Designing a minibinder against a DUF397 protein

The target is a DUF397 domain-containing protein from Actinomycetes.

Target sequence: MPRKSRKPRRLVADGRTYLWTLRHHHRAGASGRSEDCRETLTLYPQADGSGGPLRIVFAEAPGRYVPGGAPFGSGDVGFVRGGSLNLHEPGAVRALLDEALAGGRWPDDRRATEIDGWTLLEAASARHS

Starting binder sequence: MSKYQRKLLLQYEDVLDFFGGYMTKDELKELRRLYLKAMKNKKAKGEFNRYARKVKRRIQHDN

The predicted pose of the binder on its target:
Amino acid sequence: MPRKSRKPRRLVADGRTYLWTLRHHHRAGASGRSEDCRETLTLYPQADGSGGPLRIVFAEAPGRYVPGGAPFGSGDVGFVRGGSLNLHEPGAVRALLDEALAGGRWPDDRRATEIDGWTLLEAASARHS
Amino acid sequence: MSKYQRKLLLQYEDVLDFFGGYMTKDELKELRRLYLKAMKNKKAKGEFNRYARKVKRRIQHDN
Repeated sequence: MPRKSRKPRRLVADGRTYLWTLRHHHRAGASGRSEDCRETLTLYPQADGSGGPLRIVFAEAPGRYVPGGAPFGSGDVGFVRGGSLNLHEPGAVRALLDEALAGGRWPDDRRATEIDGWTLLEAASARHS
Repeated sequence: MSKYQRKLLLQYEDVLDFFGGYMTKDELKELRRLYLKAMKNKKAKGEFNRYARKVKRRIQHDN
């Protein structure tokens, strides 16, 4: 069951304003373990005539860490051996946005766009670190 | 086993599942020590959490 989102936060990049939210999702496992954890970063463009939102999804997988709760903090995603980001930091959000735009991964149509965040993470973490 | 102890066991197992293969012998020993301490006393949970976070950061950013 997904957690309720916080109020959107504002990000200004290259003269454009975005609102963004961060949500954690998981499935309750048989033992009470959080399973299939993922963090979803959603950016909403605010300019007139903008396309739909961008969703950047970090789903846990082998070698790809996503927090399921204690002892680790929310938003802390990363390769087990490699780059990582704290998705609560505006700089991390900016780095992911920049990578998505540089790759032409966010089309200017009216549909929502979803990107596998792991495809952006290495470059974004290098840019942000 | 109490509800608290069951959750702590699952958290300890999660740390090992993701990071255990990259932990040193000393780190594994210290994590286990802090896990067992936290199993006996809830007030020690913070020490366990902080250490697990320290080891995770080292592994992810290991130079």

All structures here, and all verdicts on whether a swap strengthens, weakens or preserves binding, are computed rather than measured.

Problem 1. The starting binder is the current lead. In its helix 1, Q11 rests against target A70 and P71, while E13 has no steady partner. What does Q11E/E13H do?

Solution. Predicted binding is weaker, and the lead stays. The variant has no reliable bound arrangement, so contacts cannot explain the result.

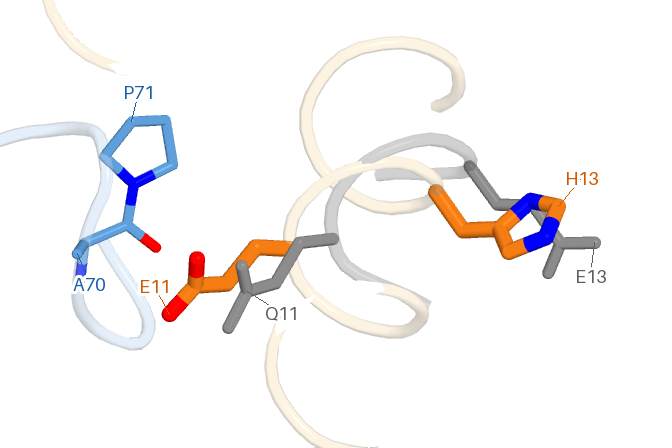
Q11E/E13H near target A70 and P71, with old side chains gray, new ones orange and target residues blue. Each close-up shows one of several predicted models, with close polar atoms joined by dashes; the description keeps to bonds found in a majority of the models.

Problem 2. Binder F19, in helix 1, lies against target Y65, F72 and V80; H61, in binder helix 3, makes no lasting contact. How does F19I/H61L fare?

Solution. The calculation disfavors it, and it is dropped. Its placement is uncertain, but isoleucine may cover this largely aromatic patch less well than a flat ring.

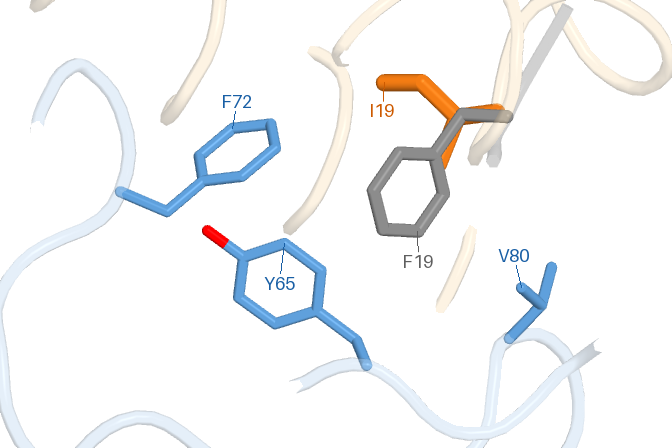
F19I beside target Y65, F72 and V80.

Problem 3. In binder helix 3, N49 touches target P71, and I59 grazes target V80 and R81. Is N49I/I59D expected to help or hurt?

Solution. It is expected to hurt and is set aside. No dependable pose emerges; one possible cost is bringing a charge near the nonpolar target V80.

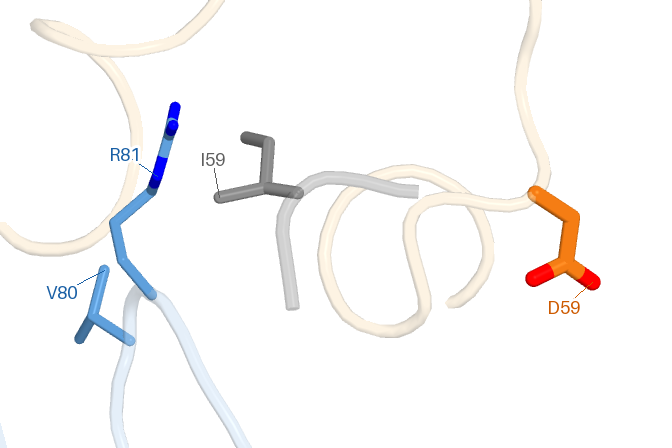
I59D, laid onto the earlier design's pose, near target V80 and R81.

Problem 4. F19L/F48M/A52I replaces the binder's ring on target Y65, F72 and V80, plus two helix 3 residues: F48 on target P71, and A52 on target P71 and F72. What follows?

Solution. The variant is a poorer predicted binder, has no settled position and is discarded. All three sites remain hydrophobic, suggesting that shape matters here too.

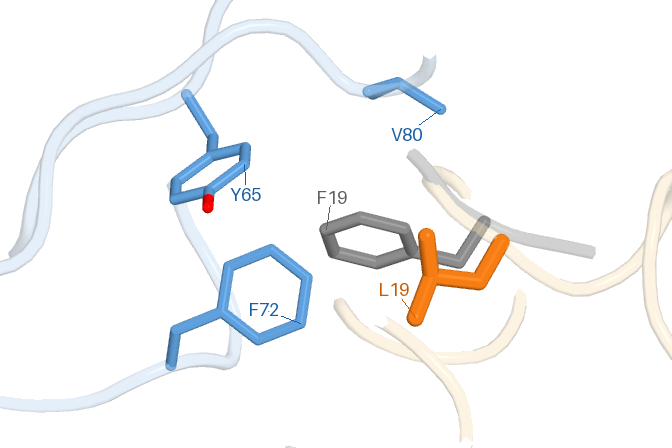
F19L with target Y65, F72 and V80.

Problem 5. Along binder helix 1, L10 leans on target R33, and Q11 on target A70 and P71. How does L10I/Q11N compare?

Solution. Predicted binding is about the same, so the lead stands. Both replacements keep their partners, as suits their similar chemistry. Binder E13 gains a salt bridge to target R33, perhaps offsetting the packing that binder A52 and R53 lose against target F72.

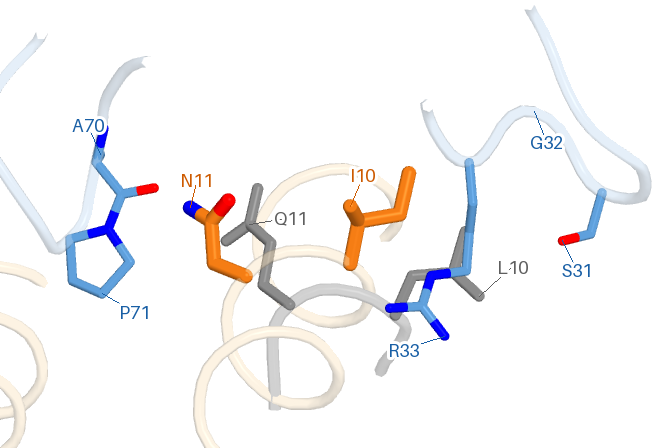
L10I/Q11N with target S31, G32, R33, A70 and P71.

Problem 6. Binder D14, in helix 1, pairs with target R33. In helix 3, K56 touches target Y65 and F72 and pairs with D76, while binder Q60 hydrogen-bonds to the target backbone at F79 and G82. What comes of D14E/K56V/Q60L?

Solution. The modelled interface deteriorates, and the swaps are dropped. No trustworthy pose is available, though leucine's inability to form side-chain hydrogen bonds may contribute.

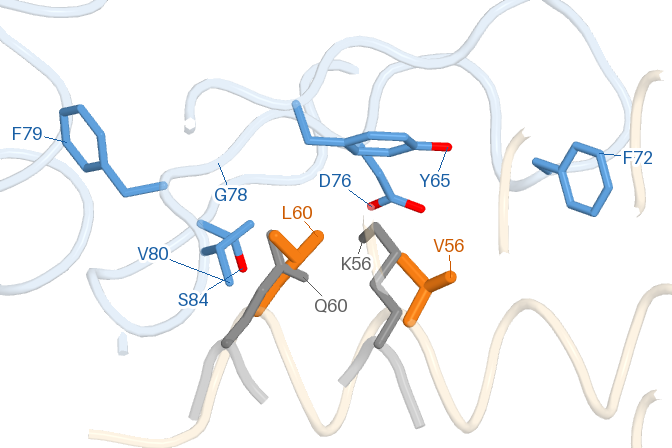
K56V/Q60L amid target Y65, F72, D76, F79 and V80.

Problem 7. In binder helix 1, Q11 contacts target A70 and P71, and F18 contacts target Y65. How does Q11E/F18W fare?

Solution. Predicted binding is far stronger, and this becomes the current lead. Binder E11 keeps target A70, while W18 spreads across target E60, R64, Y65 and V80. The larger indole plausibly covers surface that phenylalanine cannot reach, although this trial isolates neither swap.

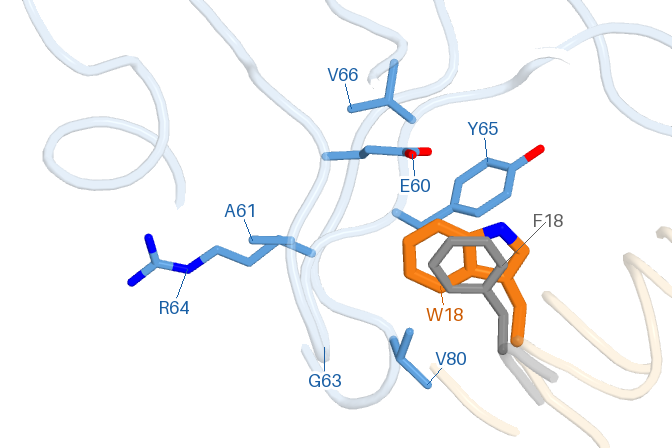
F18W among target E60, R64, Y65 and V80.

Problem 8. In binder helix 3, N49 meets target P71; K56 lies against target Y65 and F72 and forms a salt bridge with D76. What does N49Y/K56I do?

Solution. The calculation shows little preference, so neither swap is kept. Y49 covers target A70 and P71, I56 touches target F72, and binder R57 takes over the bridge to target D76. These gains may balance the losses, which include packing of binder V15, F19 and A52 against target F72.

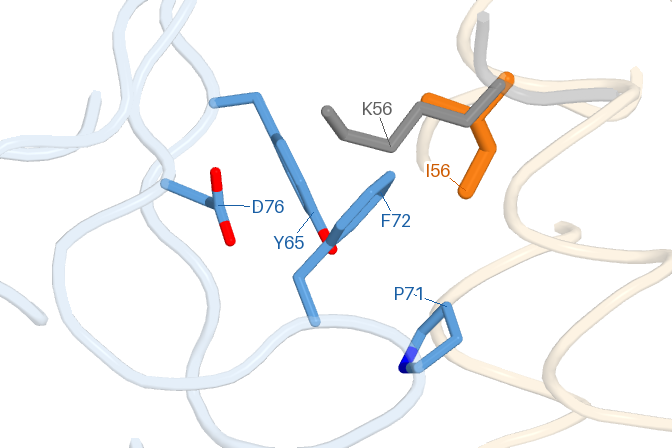
K56I with target Y65, P71, F72 and D76.

Problem 9. Binder E13, in helix 1, brushes target R33, and the binder's terminal N63 brushes target R81 and G82. What is expected of E13M/N63T?

Solution. The pair is expected to hurt and is rejected. M13 finds no steady partner, and T63 only skims target R81. Less negative charge near target R33 might matter, but such faint contacts explain little.

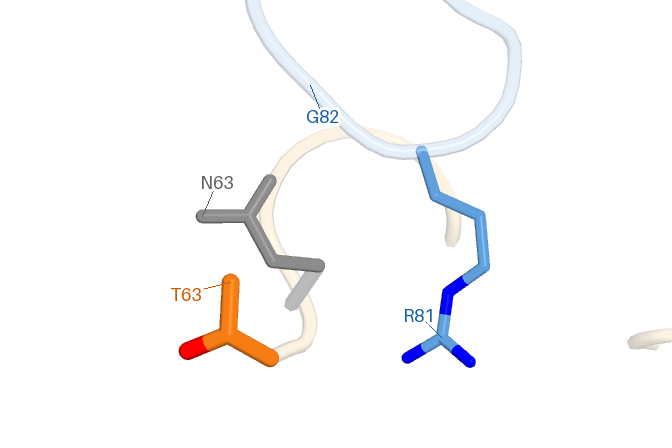
N63T near target R81 and G82.

Problem 10. Binder E13 grazes target R33. In helix 3, F48 sits on target P71, while R53 hydrogen-bonds to that proline's backbone and touches target F72. How does E13D/F48W/R53K compare?

Solution. It is a poorer predicted binder, leaving the lead in place. D13 gains a salt bridge to target R33, but W48 hardly reaches target P71, and K53 keeps only target F72. Tryptophan may fit badly at binder position 48, though its effect is not separated.

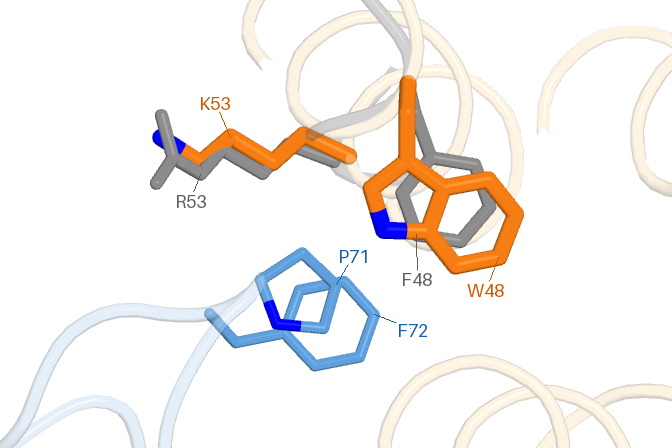
F48W/R53K beside target P71 and F72.

Problem 11. Binder D17, in helix 1, pairs with target R33; loop residue M23 has no regular contact; K56 engages target Y65, F72 and D76. What follows from D17R/M23I/K56V?

Solution. Predicted binding weakens, and the lead holds. R17 pairs with target E60, I23 stays unengaged, and V56 retains only target F72. Binder E13 now bridges to target R33, and binder D62 makes a backbone hydrogen bond with target R81. These additions may not repay the loss of the original charge pairs.

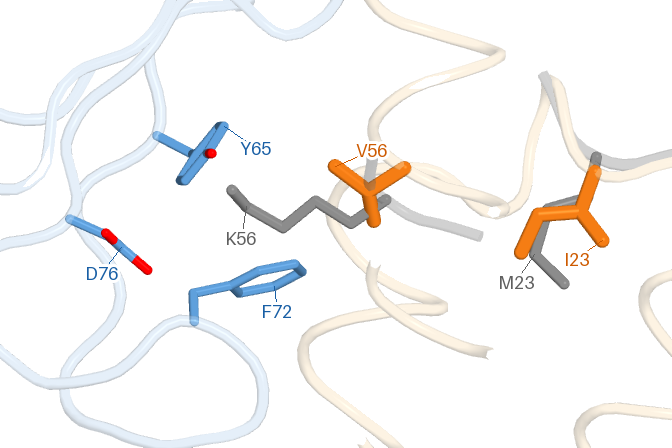
M23I/K56V with target Y65, F72 and D76.

Problem 12. Binder L10 rests on target R33. Binder Q60, late in helix 3, touches target V80 and bonds to the target backbone at F79 and G82. What does L10S/Q60Y do?

Solution. The calculation strongly disfavors it, and it is discarded. No convincing pose remains. As in trial 6, replacing the glutamine may disrupt a polar fit, though serine also offers less packing surface than leucine.

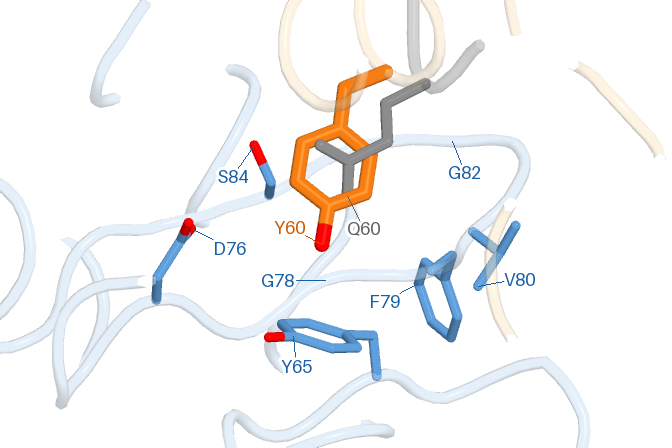
Q60Y near target Y65, F79, V80 and G82.

Problem 13. Binder R53 bonds to the backbone of target P71 and touches F72, while the binder's last residue, N63, skims target R81 and G82. How does R53A/N63V fare?

Solution. Predicted binding is essentially unchanged, and the lead is retained. A53 loses the hydrogen bond but still meets target F72, and V63 settles against target R81. Either that bond is dispensable or the new packing compensates.

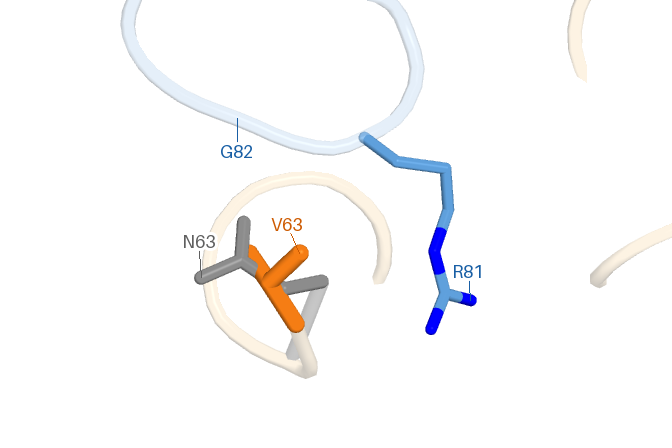
N63V beside target R81 and G82.

Problem 14. In binder helix 1, E13 lightly contacts target R33, and D14 forms a salt bridge with it. What comes of E13H/D14W?

Solution. The modelled interface improves, and both swaps join the current lead. H13 still only grazes target R33, but W14 lies against target Y65 and F72 and hydrogen-bonds to the backbone of V66. Binder K56 and Q60 gain hydrogen bonds to target Y65, while some packing elsewhere is lost. An indole offers both an aromatic face and a hydrogen-bond donor, which probably suits this site, although H13 may contribute.

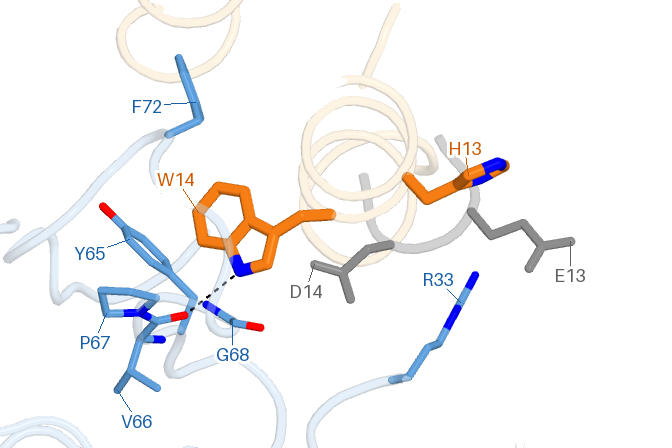
E13H/D14W with target R33, Y65, V66 and F72.

Problem 15. Binder D17 pairs with target R33, and its helix neighbor W18 spans target E60, A61, G63, R64, Y65 and V80. Is D17Y/W18M expected to help or hurt?

Solution. It is expected to hurt greatly and is dropped. The variant cannot be placed reliably; removing a charge pair and a broad ring together is the likely cost.

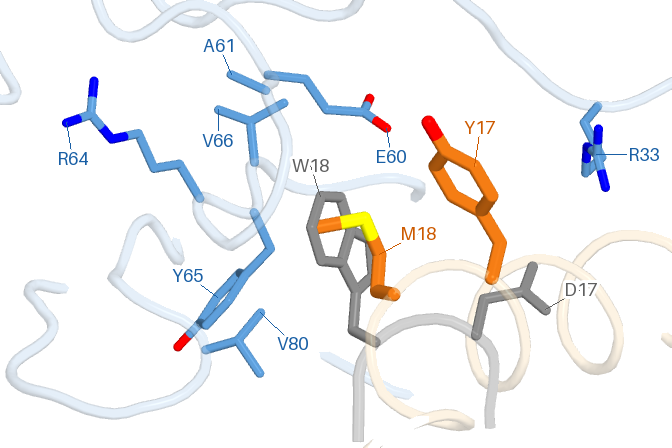
D17Y/W18M among target R33, E60, R64, Y65 and V80.

Problem 16. Binder L10 now lacks a steady partner, F19 contacts target Y65 and V80, and R53 contacts target F72. How does L10F/F19R/R53E compare?

Solution. It is a far poorer predicted binder, so the lead stays. Without a credible pose the cause is uncertain, but arginine at binder position 19 would put a charge on a hydrophobic patch.

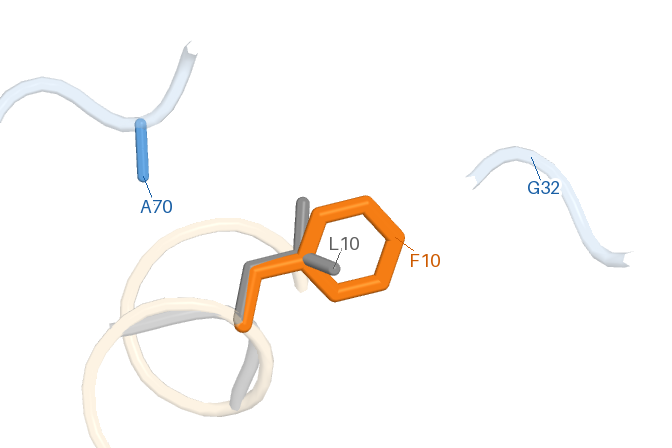
L10F, laid onto the earlier design's pose, near target G32 and A70.

Problem 17. In binder helix 1, E11 touches target A70 and P71, and F19 touches target Y65 and V80. What does E11D/F19L do?

Solution. Predicted binding is much weaker, and neither swap is kept. No clear bound position emerges. Aspartate shortens the reach, and every trial replacing binder F19 has lost ground, which implicates that ring without isolating it.

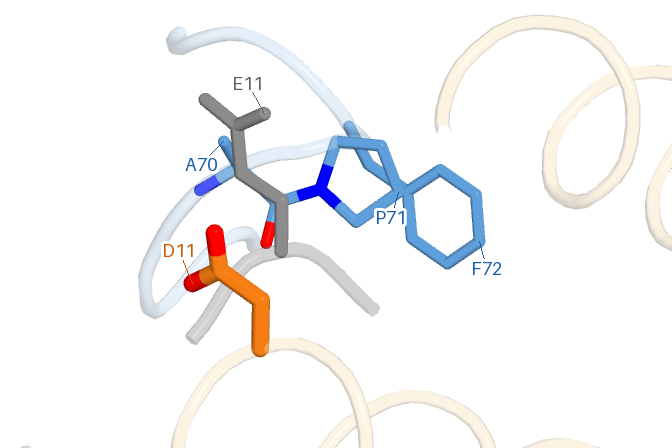
E11D near target A70, P71 and F72.

Problem 18. Binder G21, in helix 1, has no stable contact. In helix 3, N49 grazes target F72, while K56 touches and hydrogen-bonds to target Y65 and pairs with D76. How does G21A/N49Y/K56I fare?

Solution. The calculation favors it, making it the current lead. Y49 and I56 both press against target F72, and binder R53 takes up the salt bridge to target D76. A21 remains unengaged but may steady the helix. Since N49Y/K56I is neutral in trial 8, the gain could reflect the alanine or the changed setting around binder H13 and W14.

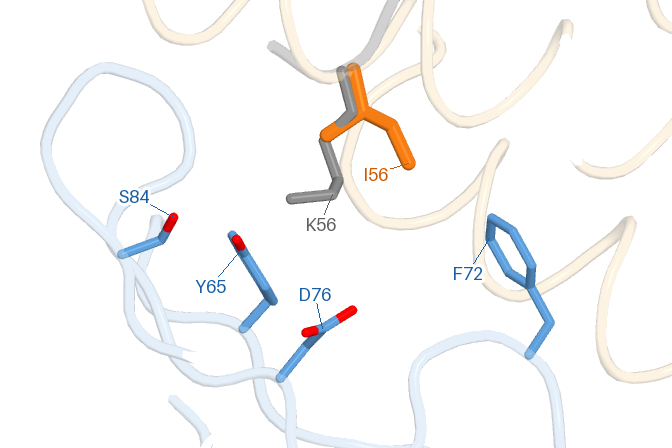
K56I with target Y65, F72, D76 and S84.

Problem 19. Binder W18 covers target E60, A61, R64 and Y65, and binder Y49 rests on target F72. What follows from W18F/Y49N?

Solution. The modelled interface deteriorates sharply, and the swaps are rejected. F18 touches target E60, Y65 and V80 but misses A61 and R64. N49 trades target F72 for a hydrogen bond to the backbone of P71, and binder E11 also loses target F72. Together with trial 7, this suggests that the larger ring matters at binder position 18.

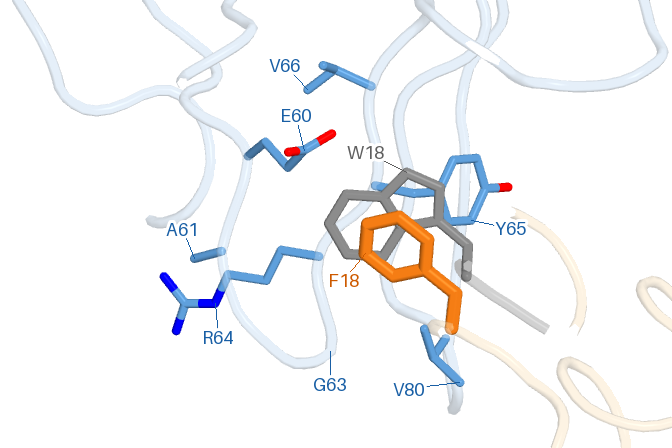
W18F among target E60, A61, R64, Y65 and V80.

The best design overall comes from trial 18. It carries Q11E/E13H/D14W/F18W/G21A/N49Y/K56I and is a far better predicted binder than the start, with a confidently modelled interface.

Final binder sequence: MSKYQRKLLLEYHWVLDWFGAYMTKDELKELRRLYLKAMKNKKAKGEFYRYARKVIRRIQHDN

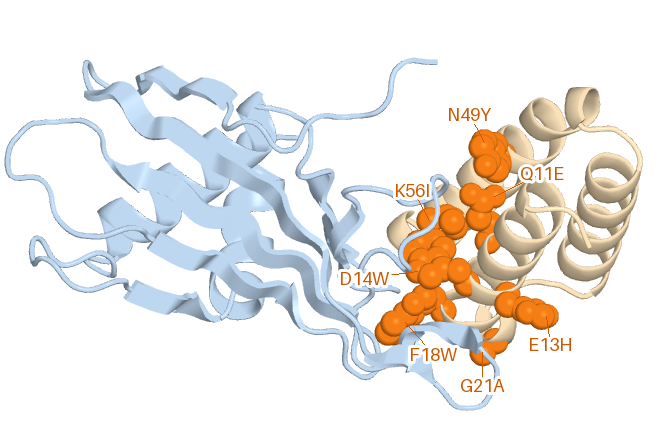
The final complex, with the target pale blue, the binder pale orange and side chains that differ from the start as orange spheres.

The predictions favor an aromatic face on binder helix 1 around target Y65: W14 also reaching target V66 and F72, W18 covering the target loop from E60, and F19 and Y22 meeting target V80. Binder L10, H13 and the acidic D17 attend to target R33. From binder helix 3, Y49, A52 and I56 supply nonpolar surface for target F72, R53 offers a positive charge to target D76, and the polar Q60 bonds to target Y65 and the backbone of F79.

Because swaps come in groups, individual preferences remain inferences. The calculations disfavor variants that shrink binder W18, remove the ring of F19, replace D17, F48 or Q60, or put an acid at position 59.